# Designing a minibinder for SpoIIID

The target is SpoIIID, the sporulation stage III transcriptional regulator from Clostridia, and the sequence used may cover only one domain.

Target sequence: MVLSDDDLILLAEYMIINRATVRQAAAKFGVSKSGVHSAVTLRLKQIDTGRAHEVSGVLQENREARARRGGLAVWQKKRSINDREVLMV

Starting binder, 74 residues: MSLDEIIRAILKALFSVMGKDEPFTPKEARELIELYKALKGNEELAREVYEEIRENPPSAESFRRLIRELRRRR

Predicted structure:
């Protein structure tokens, strides 16, 4: 499916409002992940630079949250799992 | 609140009541675009919709009513 300019603006709003990942937005709009990524990083910049910057921020937040969740969540998950495992075992 | 903030609050409320794990239907996508454009072009309308959503949390029925109202005002 090819996104119209209006569809792309709405998709961008969806990502901004929900802090959605490319995968989540792609699933919601019925388009490929690569199609969403290229549209919001390249085409959106040509249509609406302000909104493109906002989406870029969401993508960066999601990258940082994934890295932090991977490290911190592993740390917190290990502590929570260990506590539960100790209590359960 | 700026017009952009108002519109985003409205969209956020509507997205929360729409199917979370399902794609937008083509009808829903078109209606959302129609809504966005109508609100962007009419700050008074956007503020009215925002106040109504604050008083009456949205539902799928609220969304359909809003679209019917927008079409009637055109």
């Amino acid at each position: 499916m090819v996104l119209s300019d209006d569809d792309l603006i709405l998709l961008a709003e969806y990502m901004i409002i929900n802090r959605a990942t490319v995968r989540q937005a792609a699933a919601k709009f019925g388009v490929s992940k690569s199609g969403v990524h290229s549209a919001v990083t390249l085409r959106l910049k040509q249509i609406d630079t302000g909104r493109a910057h906002e989406v870029s921020g969401v993508l960066q937040e999601n990258r940082e949250a994934r890295a932090r969740r991977g490290g911190l969540a592993v740390w917190q998950k290990k502590r929570s799992i260990n506590d539960r495992e100790v209590l359960m075992v | 609140m700026s017009l952009d903030e108002i519109i985003r609050a409205i969209l956020k409320a509507l997205f929360s009541v729409m199917g979370k794990d399902e794609p937008f239907t083509p009808k829903e996508a078109r209606e959302l675009i129609e809504l966005y454009k109508a609100l962007k072009g009419n700050e008074e309308l956007a503020r009215e919709v925002y106040e109504e959503i604050r008083e009456n949390p949205p539902s799928a029925e609220s969304f359909r009513r809003l679209i019917r109202e927008l079409r009637r005002r055109r």

The site is mostly helical. It combines the target's nonpolar and aromatic Ile9, Leu10, Tyr14, Ile17 and Phe29 with its charged Asp6, Asp7, Glu13, Lys28, Arg51 and Glu54. The binder meets it with two helices and the loop between them.

Every structure and binding outcome here comes from computation, with nothing measured. Each mutant adds one substitution to the best design so far and is compared with it.

## p.Lys20Asp

The binder's loop residue Lys20 only grazes target Lys28. How would binding shift with aspartate here?

It would probably not shift, so lysine stays. Asp20 grazes target Tyr14 and Lys28, apparently too lightly for the reversed charge to matter.

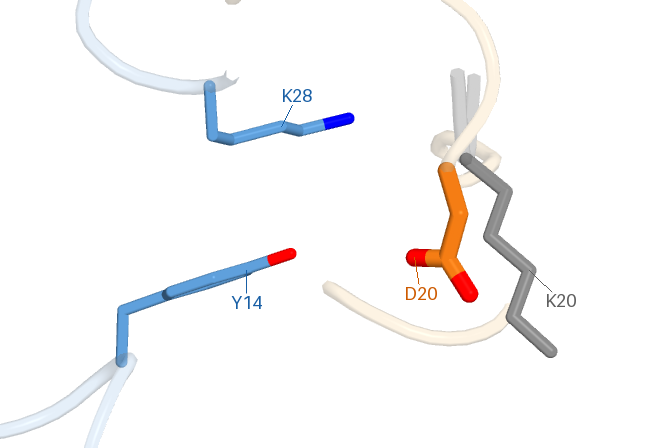
Close-up of p.Lys20Asp, with the old side chain gray, the new one orange, and target Tyr14 and Lys28 blue. Dashes in these pictures mark polar contacts in a single prediction; the text follows the consensus of the predictions, so the two can differ.

## p.Tyr36Arg

In the binder's second helix, Tyr36 rests against target Ile9 and hydrogen-bonds to target Arg51. Is arginine an upgrade for binding?

Yes, it is a predicted upgrade, and it is carried forward. Arg36 still meets Ile9, but loses the hydrogen bond and puts a positive charge near Arg51. These contacts do not explain the gain.

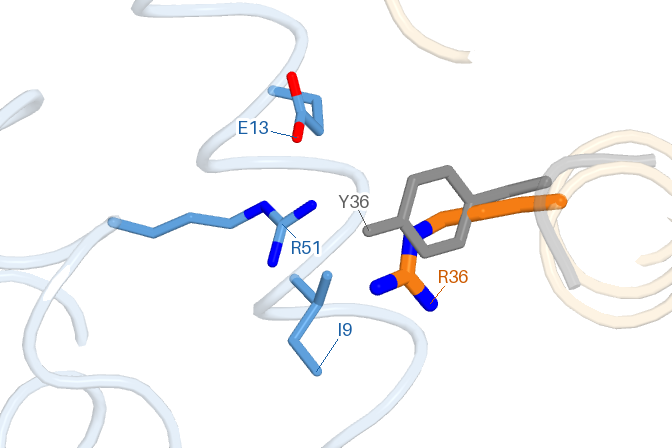
Close-up of p.Tyr36Arg with target Ile9, Glu13 and Arg51.

## p.Ile33Tyr

Binder Ile33, also in the second helix, touches target Asp6, Asp7 and Leu10. Is binding better with tyrosine, or not?

It is predicted to be worse, so isoleucine stays. Tyr33 hydrogen-bonds to Asp6 but leaves Asp7 and Leu10. Binder Lys37 also loses its salt bridge to Asp6, and binder Phe15 its contact with Leu10. The ring may be too bulky here.

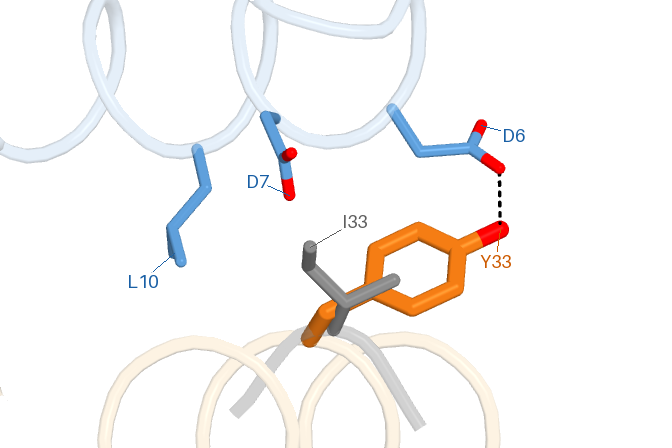
Close-up of p.Ile33Tyr with target Asp6, Asp7 and Leu10.

## p.Phe15Trp

In the binder's first helix, Phe15 lies against target Leu10, Tyr14 and Ile17. How does tryptophan compare?

It probably underperforms and is dropped. Trp15 keeps those partners and adds target Glu13, while binder Asp4 gains a salt bridge to target Arg51. The contacts give no clear reason for the loss, though the larger ring may fit less comfortably.

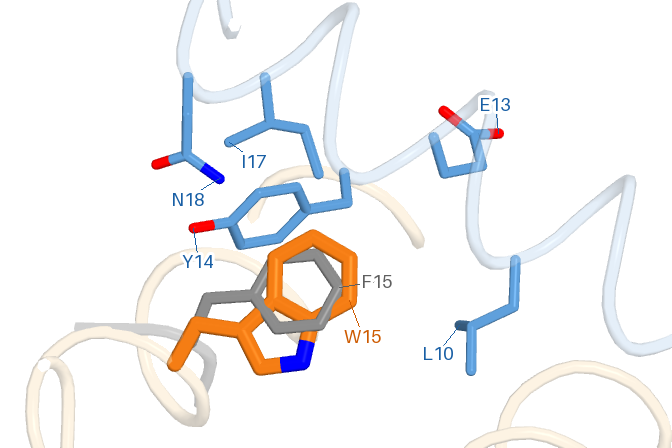
Close-up of p.Phe15Trp with target Leu10, Glu13, Tyr14, Ile17 and Asn18.

## p.Phe24Gln

The binder's loop residue Phe24 nestles against target Tyr14, Lys28 and Phe29, and its backbone hydrogen-bonds to that of Lys28. What would glutamine do to binding?

It would likely weaken it greatly, so phenylalanine stays. The mutant cannot be placed reliably on the target. A polar amide is presumably a poor replacement for a ring that anchors the loop among aromatic neighbors.

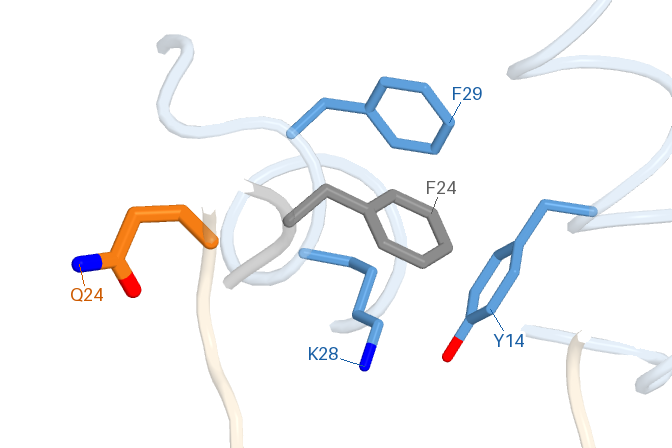
Close-up of p.Phe24Gln, laid onto the earlier design's pose, with target Tyr14, Lys28 and Phe29.

## p.Asp4Glu

Binder Asp4, early in the first helix, makes only glancing contact with target Arg51. Is glutamate an upgrade?

No, it is predicted to be a sideways move and is not kept. The longer Glu4 forms a salt bridge with Arg51, but an exposed ion pair may add little when water competes for both charges.

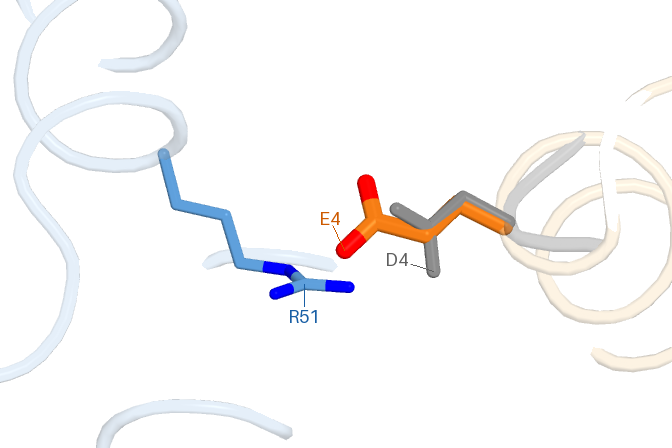
Close-up of p.Asp4Glu with target Arg51.

## p.Phe15Tyr

Binder Phe15 contacts target Leu10, Tyr14 and Ile17. Does adding a hydroxyl improve binding, or not?

Predicted binding is worse, and phenylalanine stays. Tyr15 keeps Tyr14 and Ile17 but loses Leu10, and binder Leu11 shifts from target Glu13 to Ile17. The hydroxyl may unsettle a snug, largely nonpolar fit.

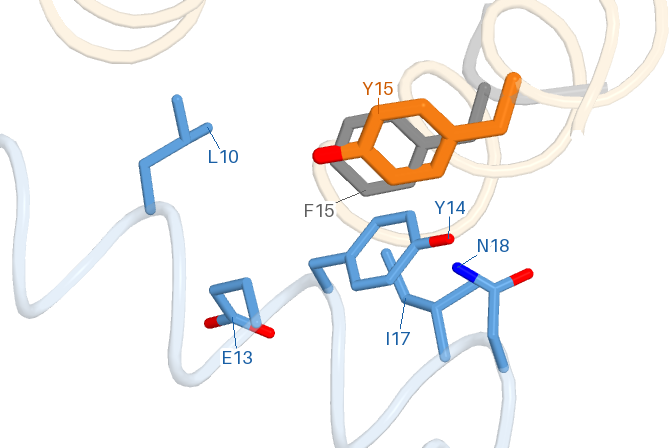
Close-up of p.Phe15Tyr with target Leu10, Glu13, Tyr14, Ile17 and Asn18.

## p.Phe15Ile

How does isoleucine compare with binder Phe15 against the same target patch of Leu10, Tyr14 and Ile17?

It probably falls far short and is discarded. Of those three, Ile15 reaches only Tyr14. Together with the tryptophan and tyrosine mutants, this suggests that the patch prefers a flat, nonpolar ring of phenylalanine's size.

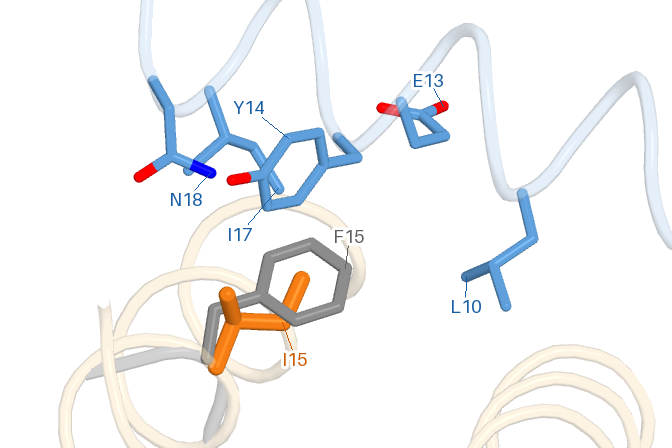
Close-up of p.Phe15Ile with target Leu10, Glu13, Tyr14, Ile17 and Asn18.

## p.Arg8Ala

Arg8, in the binder's first helix, forms salt bridges with target Glu13 and Glu54, leans on Ile17 and lies near the like-charged Arg51. How would binding shift with alanine?

It would likely weaken sharply, so arginine stays. Ala8 retains only the Ile17 contact. Losing both salt bridges seems to outweigh any relief from repulsion.

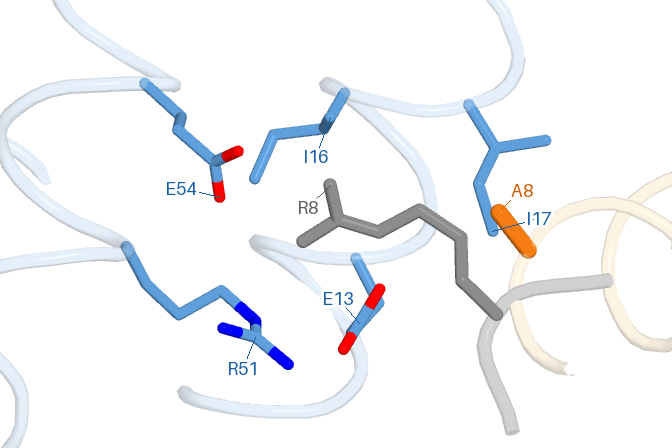
Close-up of p.Arg8Ala with target Glu13, Ile16, Ile17, Arg51 and Glu54.

## p.Ile33Met

Binder Ile33 sits against target Asp6, Asp7 and Leu10. Is methionine an upgrade?

No, it is a predicted downgrade and is set aside. Met33 touches only Asp6. Like tyrosine, it loses Leu10, which suggests that a compact, branched side chain covers this spot better than a long one.

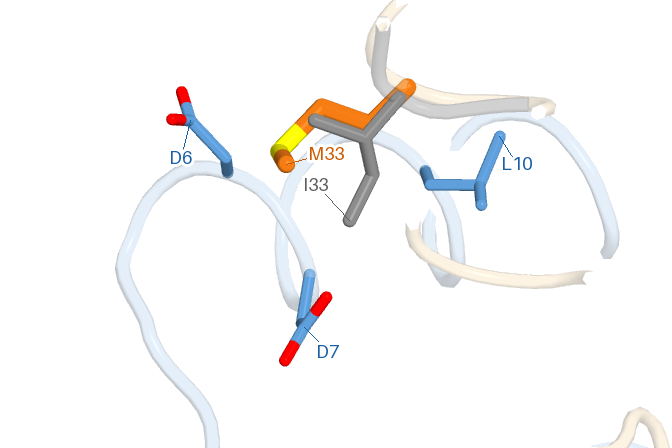
Close-up of p.Ile33Met with target Asp6, Asp7 and Leu10.

## p.Leu11Val

Leu11, in the binder's first helix, presses against target Glu13. Is binding better with valine, or not?

It is predicted to be much worse, so leucine stays. Val11 merely brushes target Leu10 and Ile17, and binder Arg8 loses its contact with Ile17. Valine is probably too short to fill the space, and it is also less suited to a helix.

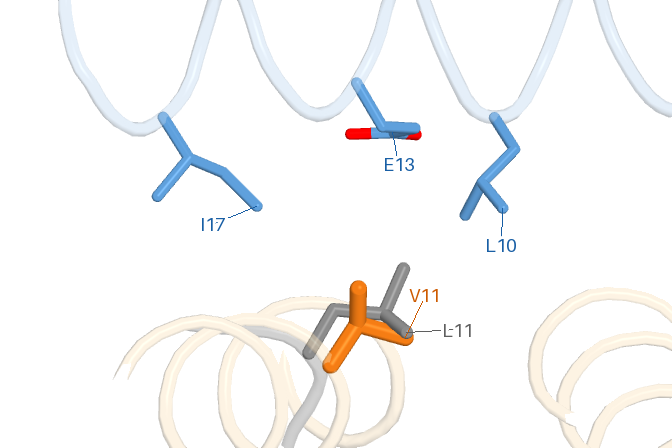
Close-up of p.Leu11Val with target Leu10, Glu13 and Ile17.

## p.Leu32Glu

Leu32, in the binder's second helix, makes a nonpolar contact with target Leu10. How does glutamate compare?

It probably underperforms by a wide margin and is rejected. No dependable binding arrangement emerges. Burying a charge against leucine is costly, and nearby target Asp6 and Asp7 may add repulsion.

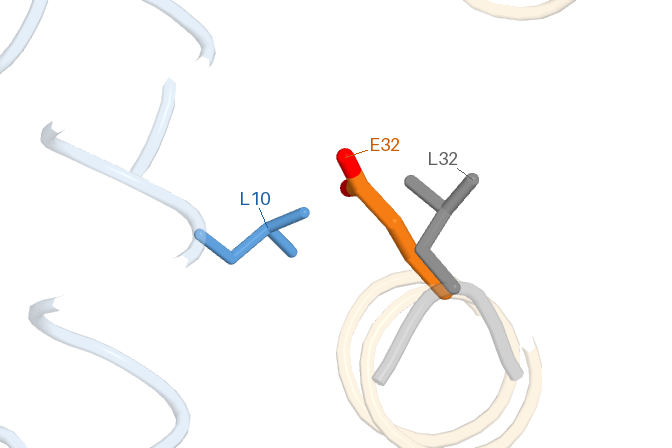
Close-up of p.Leu32Glu, laid onto the earlier design's pose, with target Leu10.

## p.Ile33Val

Binder Ile33 spans target Asp6, Asp7 and Leu10. How would binding shift with valine, one carbon smaller?

It would probably strengthen, and Val33 joins Arg36 in the best design so far. Valine gives up Asp7 but keeps Asp6 and Leu10, while binder Pro23 gains contact with target Lys28. Unlike tyrosine and methionine, it preserves branching next to the backbone, and its smaller size may ease crowding.

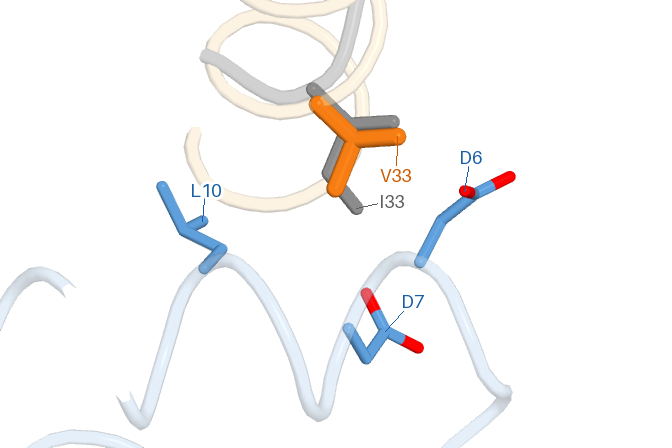
Close-up of p.Ile33Val with target Asp6, Asp7 and Leu10.

## p.Ala29Ile

Ala29, in the binder's second helix, hardly reaches target Leu10. Is isoleucine an upgrade?

Yes, the prediction improves, and the substitution is kept. Binder Ile29 meets target Met1 and Phe29, probably filling nonpolar space that alanine leaves open.

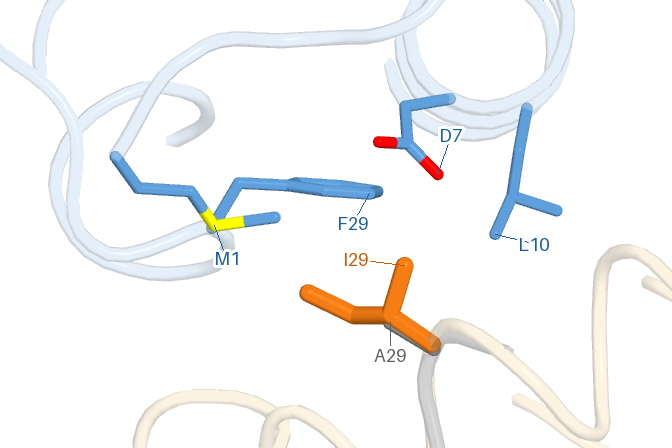
Close-up of p.Ala29Ile with target Met1, Asp7, Leu10 and Phe29.

## p.Ser59Asn

The binder's loop residue Ser59 has no consistent contact with the target. Is binding better with asparagine, or not?

Predicted binding is about unchanged, so serine stays. Asn59 also lacks a regular partner, and this mild polar swap seems too remote to matter.

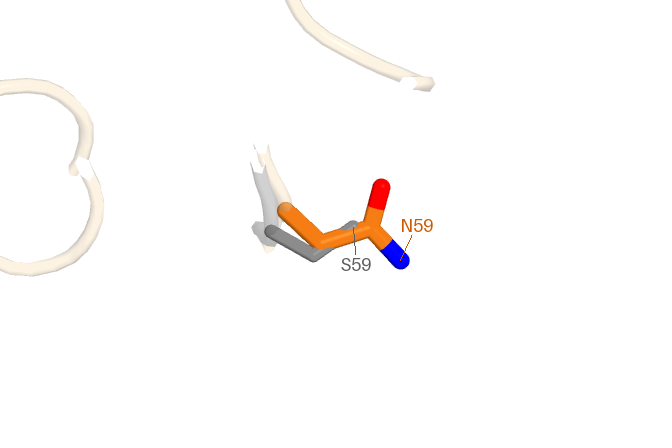
Close-up of p.Ser59Asn, with no target residue near enough to draw.

## p.Asp4Arg

Binder Asp4 lightly touches target Arg51. How does arginine compare here?

It probably does far worse and is dropped. The binder adopts a different pose, in which Arg4 has no lasting target contact. Since glutamate is tolerated, repulsion from Arg51 is a plausible cause, although binder Arg36 shows that a positive charge can sit near that residue from another position.

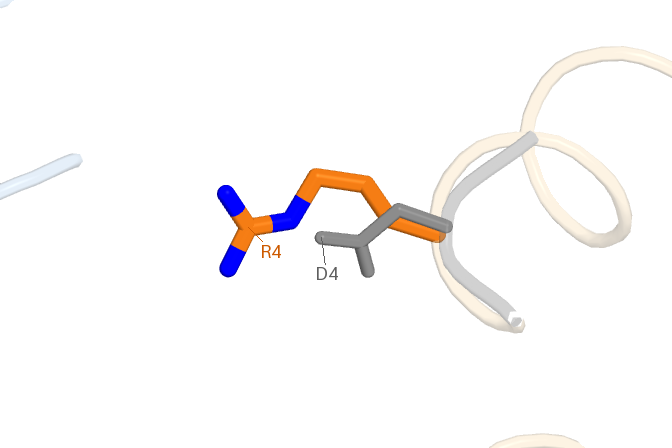
Close-up of p.Asp4Arg, with the old binder laid onto the new pose and no target residue near enough to draw.

## The final design

The best design overall carries p.Tyr36Arg, p.Ile33Val and p.Ala29Ile, all in the second helix. It is predicted to bind far better than the starting binder, and its interface is modelled with confidence.

Final sequence: MSLDEIIRAILKALFSVMGKDEPFTPKEIRELVELRKALKGNEELAREVYEEIRENPPSAESFRRLIRELRRRR

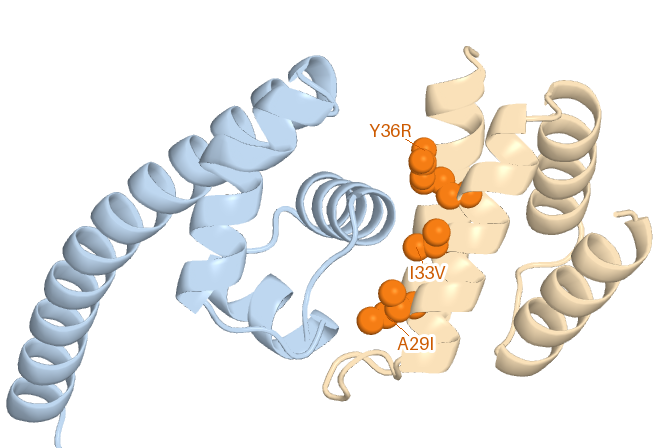
The final complex, with the target pale blue, the binder pale orange and the side chains that differ from the start as orange spheres.

## What this target wants

The predictions favor a closely fitted nonpolar center. That means binder Phe15 against target Tyr14 and Ile17, binder Phe24 against target Tyr14, Lys28 and Phe29, and binder Leu32 against target Leu10. They also favor leucine's reach at binder position 11, compact valine at 33, and isoleucine at 29 to cover target Met1 and Phe29.

Among charged residues, they favor binder Arg8 bridging target Glu13 and Glu54, and arginine over tyrosine at binder position 36, for unclear reasons. The final model also retains binder Lys37's salt bridge to target Asp6 and the loop's backbone hydrogen bonds to target Lys28.

On the binder, the predictions argue against polar replacements at 24 and 32, shortening 8 or 11, replacing the ring at 15, long or bulky side chains at 33, and arginine at 4. Positions 20 and 59 tolerate the swaps tried. Added contacts alone do not ensure better predicted binding, and fit appears to matter more.